# Design review of a minibinder against RNA polymerase subunit sigma-24

Target, sigma-24 from the FCB group (possibly a single domain): MDLSDEELVELAQQGSRPAFASIIDRHKVSVFNMALRIVGNREDAEEAAQDAFIRAFRALDSFRQDAKFSTWLYRIAVNVSLTKARQSRLDVTSIDATMDDEDSAPLQIPDRALKPDEHIELSQFQELVRTMIAELPPKYSAVITMYHIQSLSYDEIAETLDLPIGTVKAHLFRARNALKKLVMNVMEPG

Starting minibinder, 63 residues: MDYIEKAKDLIERYEEAGDDKEEKKRLKKEMEDLIKELKKEGSSKEEVAAILIKISFFLDKNQ

Co-folded model of the target and the binder:
């Protein structure tokens, strides 16, 4: 019988290393995938996920079980990922960085994504959509990931991002529209 | 034909399949067939994109 997040957190707060390892095992895929959609590459996503768990471990004693552990963890992970995404933008736009055309070069899809009469595997389109999410401004990538992938409520997202609920809803509306446009732009006419 | 409702039905049935890997494989094939039908019928790029995004969100949520 699996222990709940609440039970694992209580044991980990009492010093149980196996309980914290179980927390990591339970949440590592979700945290990594959240980071990946915000930062846009595997290496940075791995670093962001590791940093999120390290921060969660260091802050665990101060976590109050007034809210869901997953929400608290995802708040840390989103903030780490957004910071890393902003640092990547700054590094590219520095005076000594590569030219703007390299910085502004769109992420190229390795092959032509959706063509008439081609066999379409669902996994190929799934990767395309993931790539398009990562090309959105990080604030839009974050709200799509939290709402549609991680199933966080509007209130949970608003708390995580320190935004009014109305702003969260507006960001989601714009993020969905931007994602749809990106997907449409890589599709060939039927 | 309401392709959004067809996609929702496939997603619901996929969730209901639980640990049945053969049913999930069959349902993934039905999702692929839905996308092919959309393109064959000349559906707008907007409609195709909306359905593909919906299916992708669902599959990622269940990973």
């Amino acid at each position: 019988m699996d222990l709940s997040d609440e039970e694992l957190v209580e044991l980990a707060q009492q010093g149980s290393r196996p309980a914290f390892a179980s927390i990591i095992d339970r949440h590592k895929v979700s945290v990594f995938n959240m980071a990946l959609r915000i930062v846009g590459n595997r290496e940075d996503a791995e670093e962001a996920a590791q940093d999120a768990f390290i921060r969660a471990f260091r802050a665990l004693d101060s976590f109050r079980q007034d809210a869901k552990f997953s929400t608290w963890l995802y708040r840390i992970a989103v903030n780490v990922s957004l910071t890393k995404a902003r640092q990547s933008r700054l590094d590219v736009t520095s005076i000594d960085a590569t030219m703007d055309d390299e910085d502004s070069a769109p992420l190229q899809i390795p092959d032509r994504a959706l063509k008439p009469d081609e066999h379409i595997e669902l996994s190929q389109f799934q990767e395309l959509v993931r790539t398009m999410i990562a090309e959105l401004p990080p604030k839009y990538s974050a709200v799509i990931t939290m709402y549609h992938i991680q199933s966080l409520s509007y209130d949970e997202i608003a708390e995580t991002l320190d935004l009014p609920i109305g702003t969260v809803k507006a960001h989601l509306f714009r993020a969905r529209n931007a994602l749809k446009k990106l997907v449409m732009n890589v599709m060939e006419p039927g | 034909m309401d392709y959004i409702e067809k996609a929702k039905d496939l997603i619901e049935r996929y969730e209901e399949a639980g640990d049945d890997k053969e049913e999930k494989k069959r349902l993934k094939k039905e999702m692929e067939d839905l996308i092919k039908e959309l393109k064959k019928e000349g559906s707008s790029k907007e409609e195709v994109a909306a359905i593909l995004i919906k299916i992708s969100f669902f599959l990622d949520k269940n990973q």

All structures and binding outcomes below were computed predictions, and none was measured in an experiment.

In the starting design, binder helix 3 lay along a largely hydrophobic surface that included target Phe125, Val129, Ile144, Leu179, Val183 and Met184. Salt bridges flanked it, joining binder Glu46 to target Lys180 and binder Asp60 to target Arg37 and Arg130. Binder helix 2 met the target around Ile120 and Leu122, where a loop ran into a helix. Every substitution below was in the binder, and each mutant was built on the running best and compared with it.

## The contact faces of helices 2 and 3

With p.Met31Ala, p.Lys39Asp and p.Asp60Leu, the binder was predicted to hold the target far more loosely. No reliable pose emerged. Met31 and Lys39 had rested against target Leu122 and Ile120, respectively. Leucine could replace neither the salt bridges of Asp60 nor its hydrogen bond to target Gln126, which may have contributed.

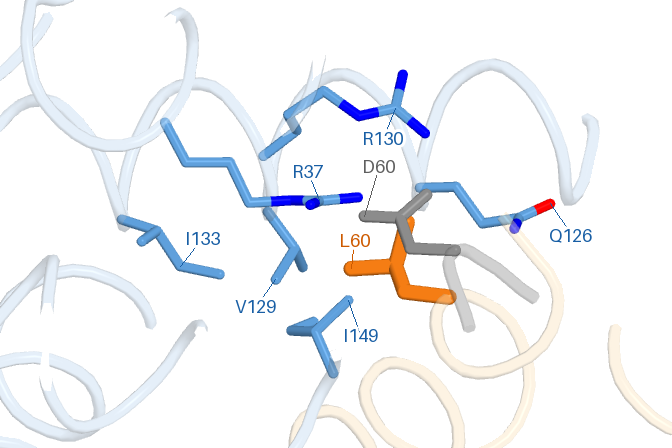
The p.Asp60Leu site near target Arg37, Gln126 and Arg130, with the old side chain gray, the new one orange and target residues blue. Throughout, dashed lines are the polar contacts of just the one model drawn; some don't hold up in repeat predictions, and the text doesn't count them.

The combination of p.Glu12Arg, p.Ile35Val and p.Lys39Ile was roughly binding-neutral in the prediction and was not kept. Position 12, in helix 1, stayed off the interface. Val35 settled against target Leu122 and Phe125, whereas Ile35 had only grazed the target, and position 39 traded target Ile120 for Leu114.

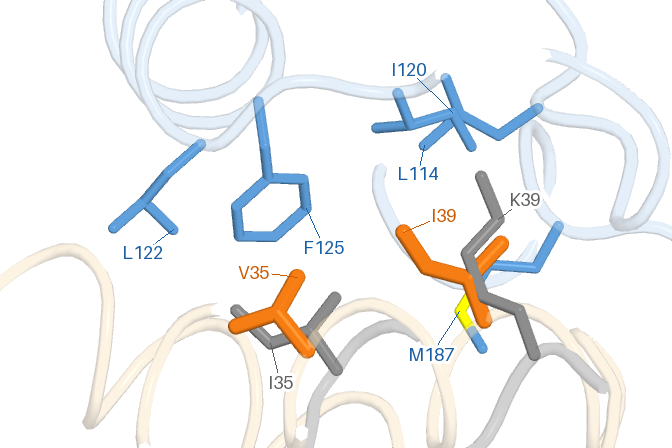
The p.Lys39Ile and p.Ile35Val sites near target Leu114, Ile120, Leu122 and Phe125, with the old binder overlaid on the new pose.

The pair p.Ala49Lys and p.Leu52Trp gave a much worse predicted binder, which could not be placed with confidence. Ala49 had sat against target Val183 and Met184, and Leu52 against target Phe125. Added bulk, and a charge at 49, probably suited this hydrophobic surface poorly.

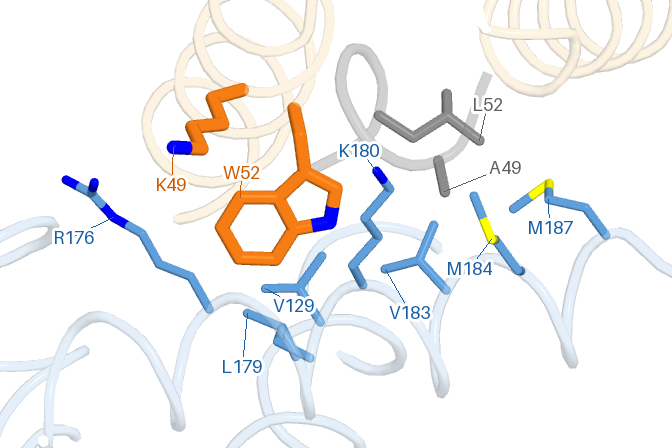
The p.Leu52Trp and p.Ala49Lys sites near target Val129, Val183 and Met184.

With p.Lys45Arg and p.Ser56Ile, the binder was predicted to bind more tightly, and it became the running best. Ser56 had touched only target Val129, while Ile56 also covered Phe125 and Gln126, plausibly a better match for nonpolar surroundings. Arg45 extended the lysine's reach to target Met187 and Pro189, and binder Asn62 gained a backbone hydrogen bond with target Ile149. Neither substitution was tested alone.

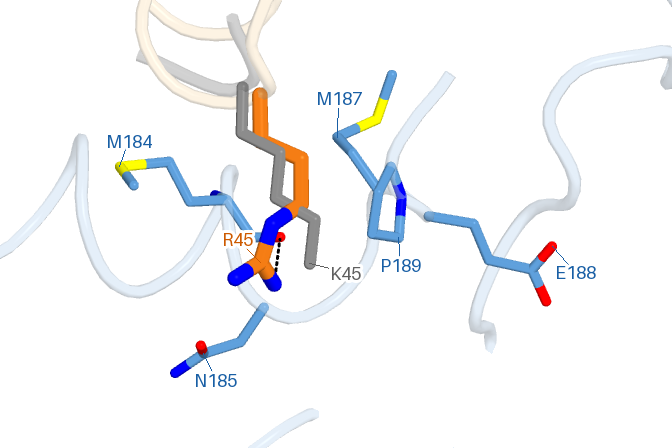
The p.Lys45Arg site near target Met184, Met187, Glu188 and Pro189.

## Helix 3 and its flanking salt bridges

Adding p.Lys6Gln and p.Ala49Thr was a large loss for predicted binding and left no dependable pose. Lys6, in helix 1, had made no steady contact, so suspicion fell on Thr49, whose branched, polar side chain may have crowded target Val183 and Met184.

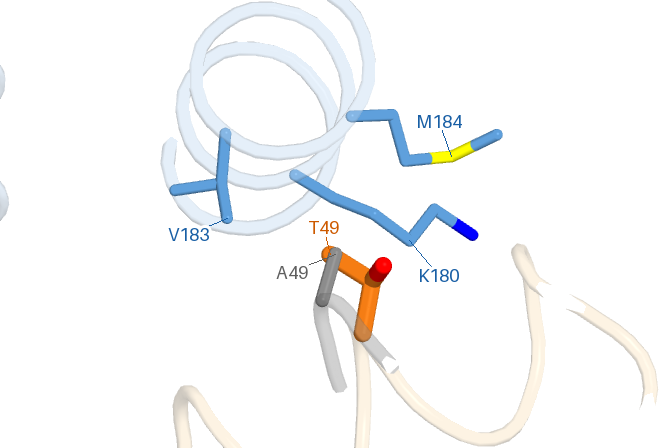
The p.Ala49Thr site near target Lys180, Val183 and Met184.

The set p.Lys54Glu, p.Asp60Glu and p.Lys61Arg made a worse binder in the prediction. Glu54 gained a salt bridge to target Arg176, Glu60 kept the aspartate's polar partners, and Arg61 hydrogen-bonded to the backbone of target His148. However, binder Met31, Arg45 and Ala49 lost packing against target Leu122, Glu188 and Met184, respectively. The new polar bonds may have come at the expense of fit elsewhere.

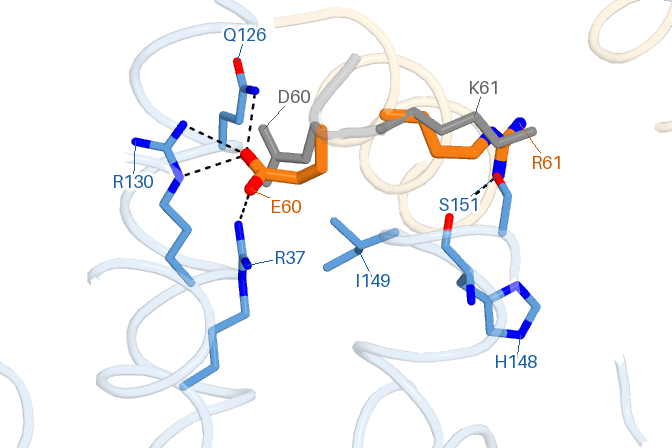
The p.Asp60Glu and p.Lys61Arg sites near target Arg37, Gln126, Arg130 and His148.

Carrying p.Lys6Gln, p.Glu22Ala and p.Glu46Asp, the binder was expected to bind far more loosely, and its placement was uncertain. Of these positions, only Glu46 had steadily engaged the target, at Lys180 and Met184. Aspartate kept the charge but may have been too short to preserve the salt bridge and packing.

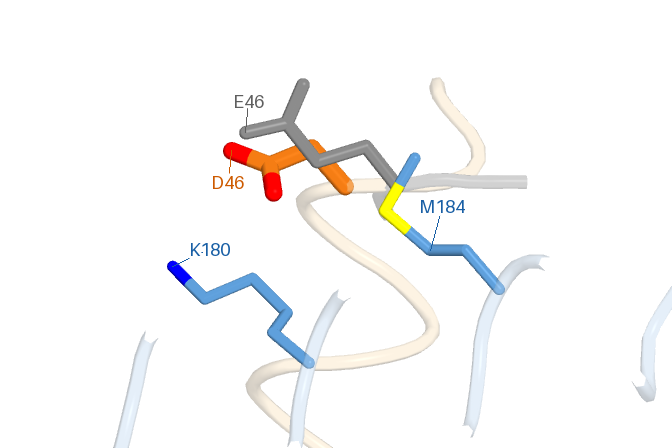
The p.Glu46Asp site near target Lys180 and Met184.

## Helix 2 and the target loop

The pairing of p.Glu32Thr and p.Lys36Asn was a gain for predicted binding and became the running best. Thr32 still touched target Glu121 but gave up the glutamate's contacts with Ile120 and Leu122, including a hydrogen bond. Lys36 had lacked a steady partner, whereas Asn36 hydrogen-bonded to the backbone of target Ile120 and lay against His119 and Phe125. Binder Ile35 also reached target Phe125, and binder Lys39 bonded to the backbone of target Glu118. The shorter side chains may together have let the loop settle closer.

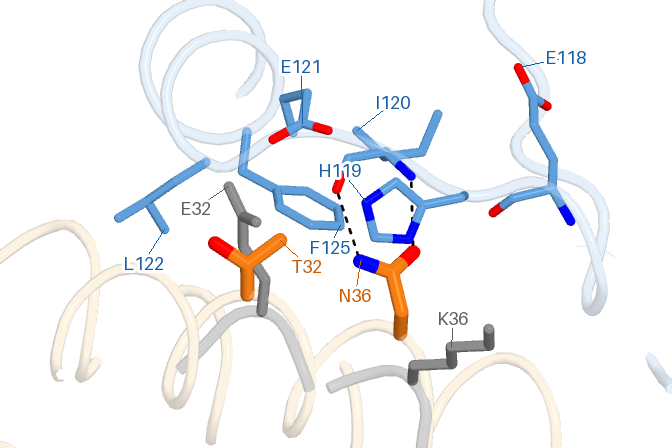
The p.Glu32Thr and p.Lys36Asn sites near target His119, Ile120, Glu121 and Phe125.

## Along helix 3 and into the tail

The set p.Glu46Asp, p.Ala49Thr and p.Lys61Arg yielded a far worse predicted binder, without a trustworthy pose. Lys61, in the tail, had only brushed the target. Disturbing Glu46 against target Lys180, or Ala49 against target Val183, seemed the likelier cause.

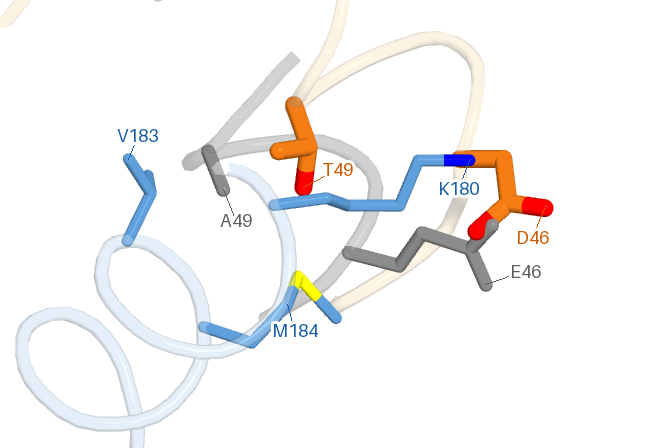
The p.Ala49Thr and p.Glu46Asp sites near target Lys180, Val183 and Met184.

With p.Val48Ile and p.Lys61Arg, modelled binding was looser. Ile48 met target Met187 as valine had, and Arg61 remained peripheral. Binder Asn36 lost target Phe125, but binder Asp60 regained its salt bridge to target Arg130, so the contacts offered no clear explanation.

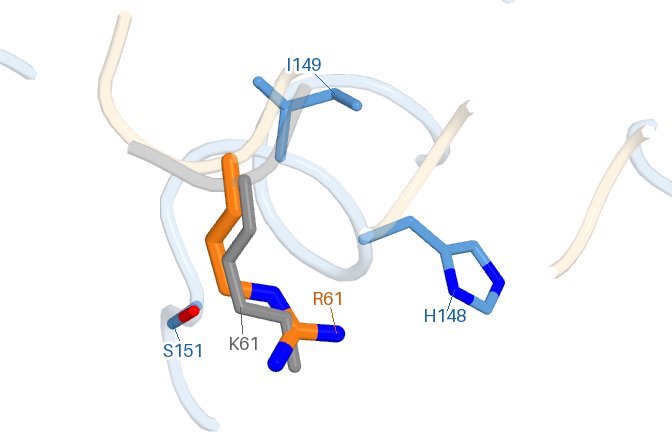
The p.Lys61Arg site near target His148, Ile149 and Ser151.

Combining p.Ala49Thr and p.Asp60Glu was a large loss for computed binding. Both new residues touched more of the target: Thr49 added Lys180 and Met184, and Glu60 added Arg130 and Ile149. Meanwhile, binder Arg45 and Val48 lost target Met187, and binder Asn36 lost target Phe125. The larger side chains may have shifted how the helices were seated.

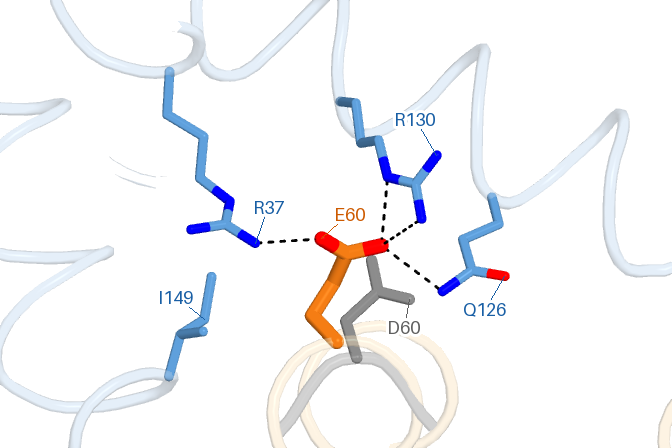
The p.Asp60Glu site near target Arg37, Gln126, Arg130 and Ile149.

The set p.Lys28Ala, p.Arg45Ser and p.Phe57Leu produced a much worse predicted binder with no settled pose. Lys28 had leaned on target Leu122, Arg45 on target Met184 and Met187, and the Phe57 ring on target Ile144, His148 and Leu179. Each replacement was smaller, so lost packing was plausible at any of these sites.

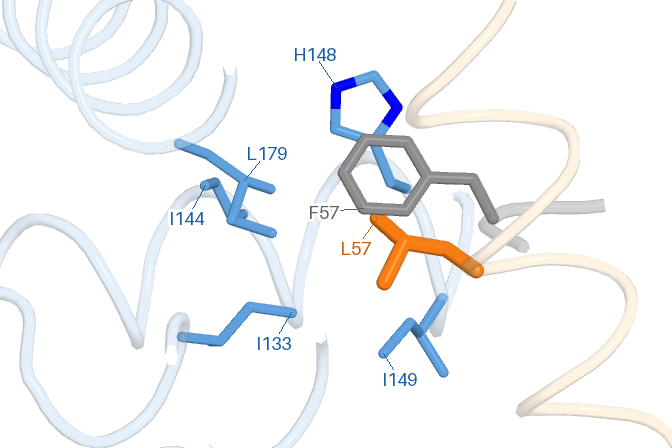
The p.Phe57Leu site near target Ile144, His148 and Leu179.

With p.Asp33Asn, p.Arg45Val and p.Ile53Trp, the binder was predicted to bind far more loosely and could not be reliably positioned. Asp33 had hardly reached target His119. Ile53 had nestled against target Leu179, Lys180 and Val183, where tryptophan may not have fitted, and a valine side chain could not reproduce the Arg45 hydrogen bond to the backbone of target Met184.

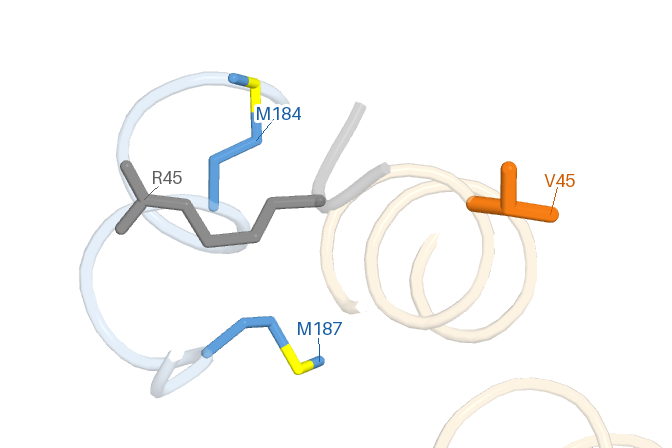
The p.Arg45Val site near target Met184 and Met187, with the mutant overlaid on the earlier design's pose.

The pair p.Ile55Phe and p.Ile56Leu was a large loss for modelled binding. Position 55 made no steady target contact before or after, and Leu56 kept the isoleucine's partners. On helix 2, however, Lys28 lost target Leu122, while Ile35 and Asn36 lost target Phe125. Altered packing between the binder's own helices was one possible cause.

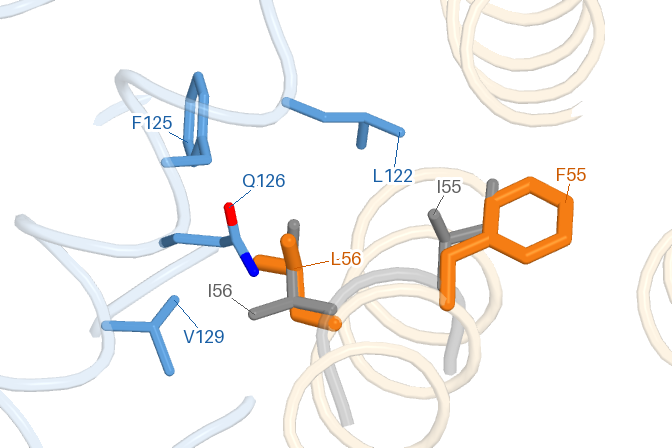
The p.Ile56Leu and p.Ile55Phe sites near target Leu122, Phe125, Gln126 and Val129.

Together, p.Leu52Val and p.Lys61Leu gave a worse predicted binder. The shorter Val52 touched target Val183 instead of Phe125, which binder Asn36 also lost. Leu61 stayed at the margin, but its neighbour Asn62 lost the backbone bond with target Ile149. Either disruption could have mattered.

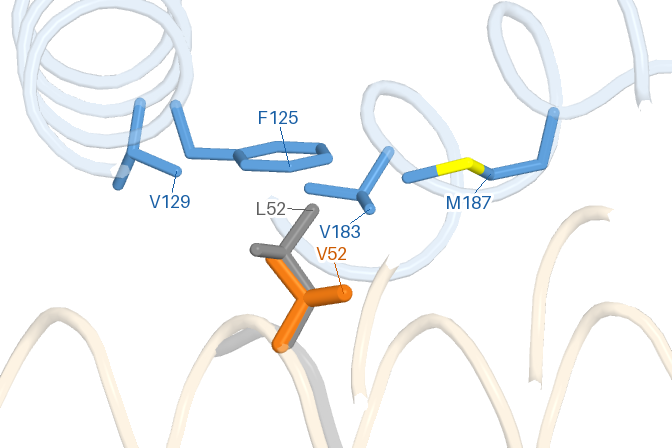
The p.Leu52Val site near target Phe125, Val129 and Val183.

## The chain ends and the start of helix 3

With p.Met1Pro, p.Lys28Arg and p.Arg45Lys, the binder was predicted to bind more tightly and became the running best. Position 1 remained off the interface, and Arg28 lay against target Leu122 as lysine had. The restored Lys45 kept the packing against target Met184 and Met187, but hydrogen-bonded to the backbone of Met187 instead of Met184. These modest differences did not reveal which substitution helped.

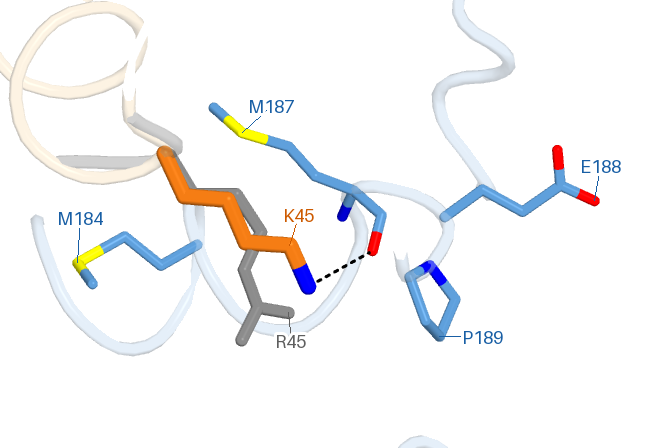
The p.Arg45Lys site near target Met184, Met187 and Glu188.

Introducing p.Ala49Leu and p.Gln63Phe was a large loss for predicted binding, with no convincing pose. The terminal Gln63 had only skimmed the target around Ser30 and Gln150. Leucine was nonpolar, so if position 49 was responsible, size beside target Val183 was the likely problem, as with lysine and threonine.

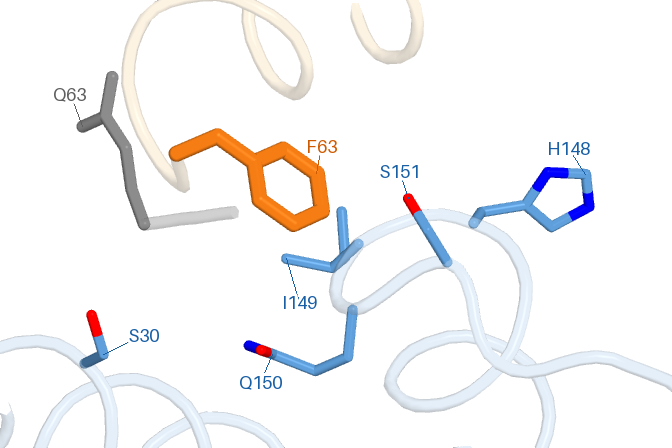
The p.Gln63Phe site near target Ser30, Ile149 and Gln150, with the mutant overlaid on the earlier design's pose.

## The whole interface

The best design overall carried p.Met1Pro, p.Lys28Arg, p.Glu32Thr, p.Lys36Asn and p.Ser56Ile. It was predicted to bind far better than the start, with a confidently modelled interface.

Final sequence: PDYIEKAKDLIERYEEAGDDKEEKKRLRKEMTDLINELKKEGSSKEEVAAILIKIIFFLDKNQ

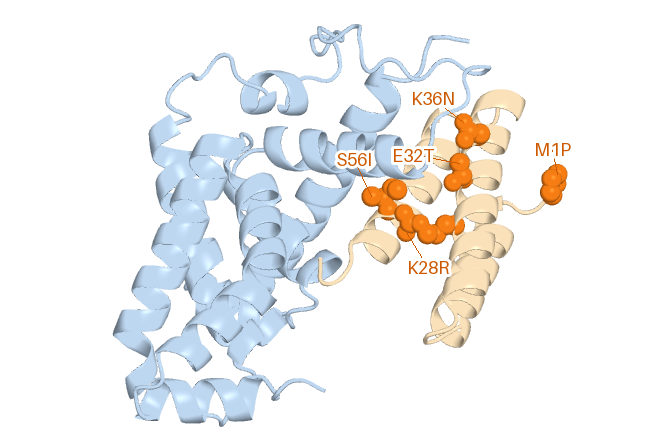
The final complex, with the target pale blue, the binder pale orange and side chains that differ from the start as orange spheres.

The predictions favored a closely fitted hydrophobic face on binder helix 3: Ala49 against target Val183, Leu52 and Ile56 against target Phe125, Ile53 against target Leu179, and aromatic Phe57 against target Ile144 and His148. Around it, they favored a long basic side chain at binder position 45, glutamate at 46 for target Lys180, and aspartate at 60 for target Arg37. On helix 2, they favored a long side chain at 28 over target Leu122 and short polar residues at 32 and 36, with Asn36 touching both the target loop and Phe125.

Because substitutions came in groups, these preferences remained inferences. The clearest thing to avoid was enlarging Ala49, since every such mutant was predicted to bind far worse. The predictions also disfavored mutants that shortened Glu46, replaced Asp60 or Lys61, or resized Leu52, Ile53 or Phe57, and extra local contacts often failed to make up for packing lost elsewhere.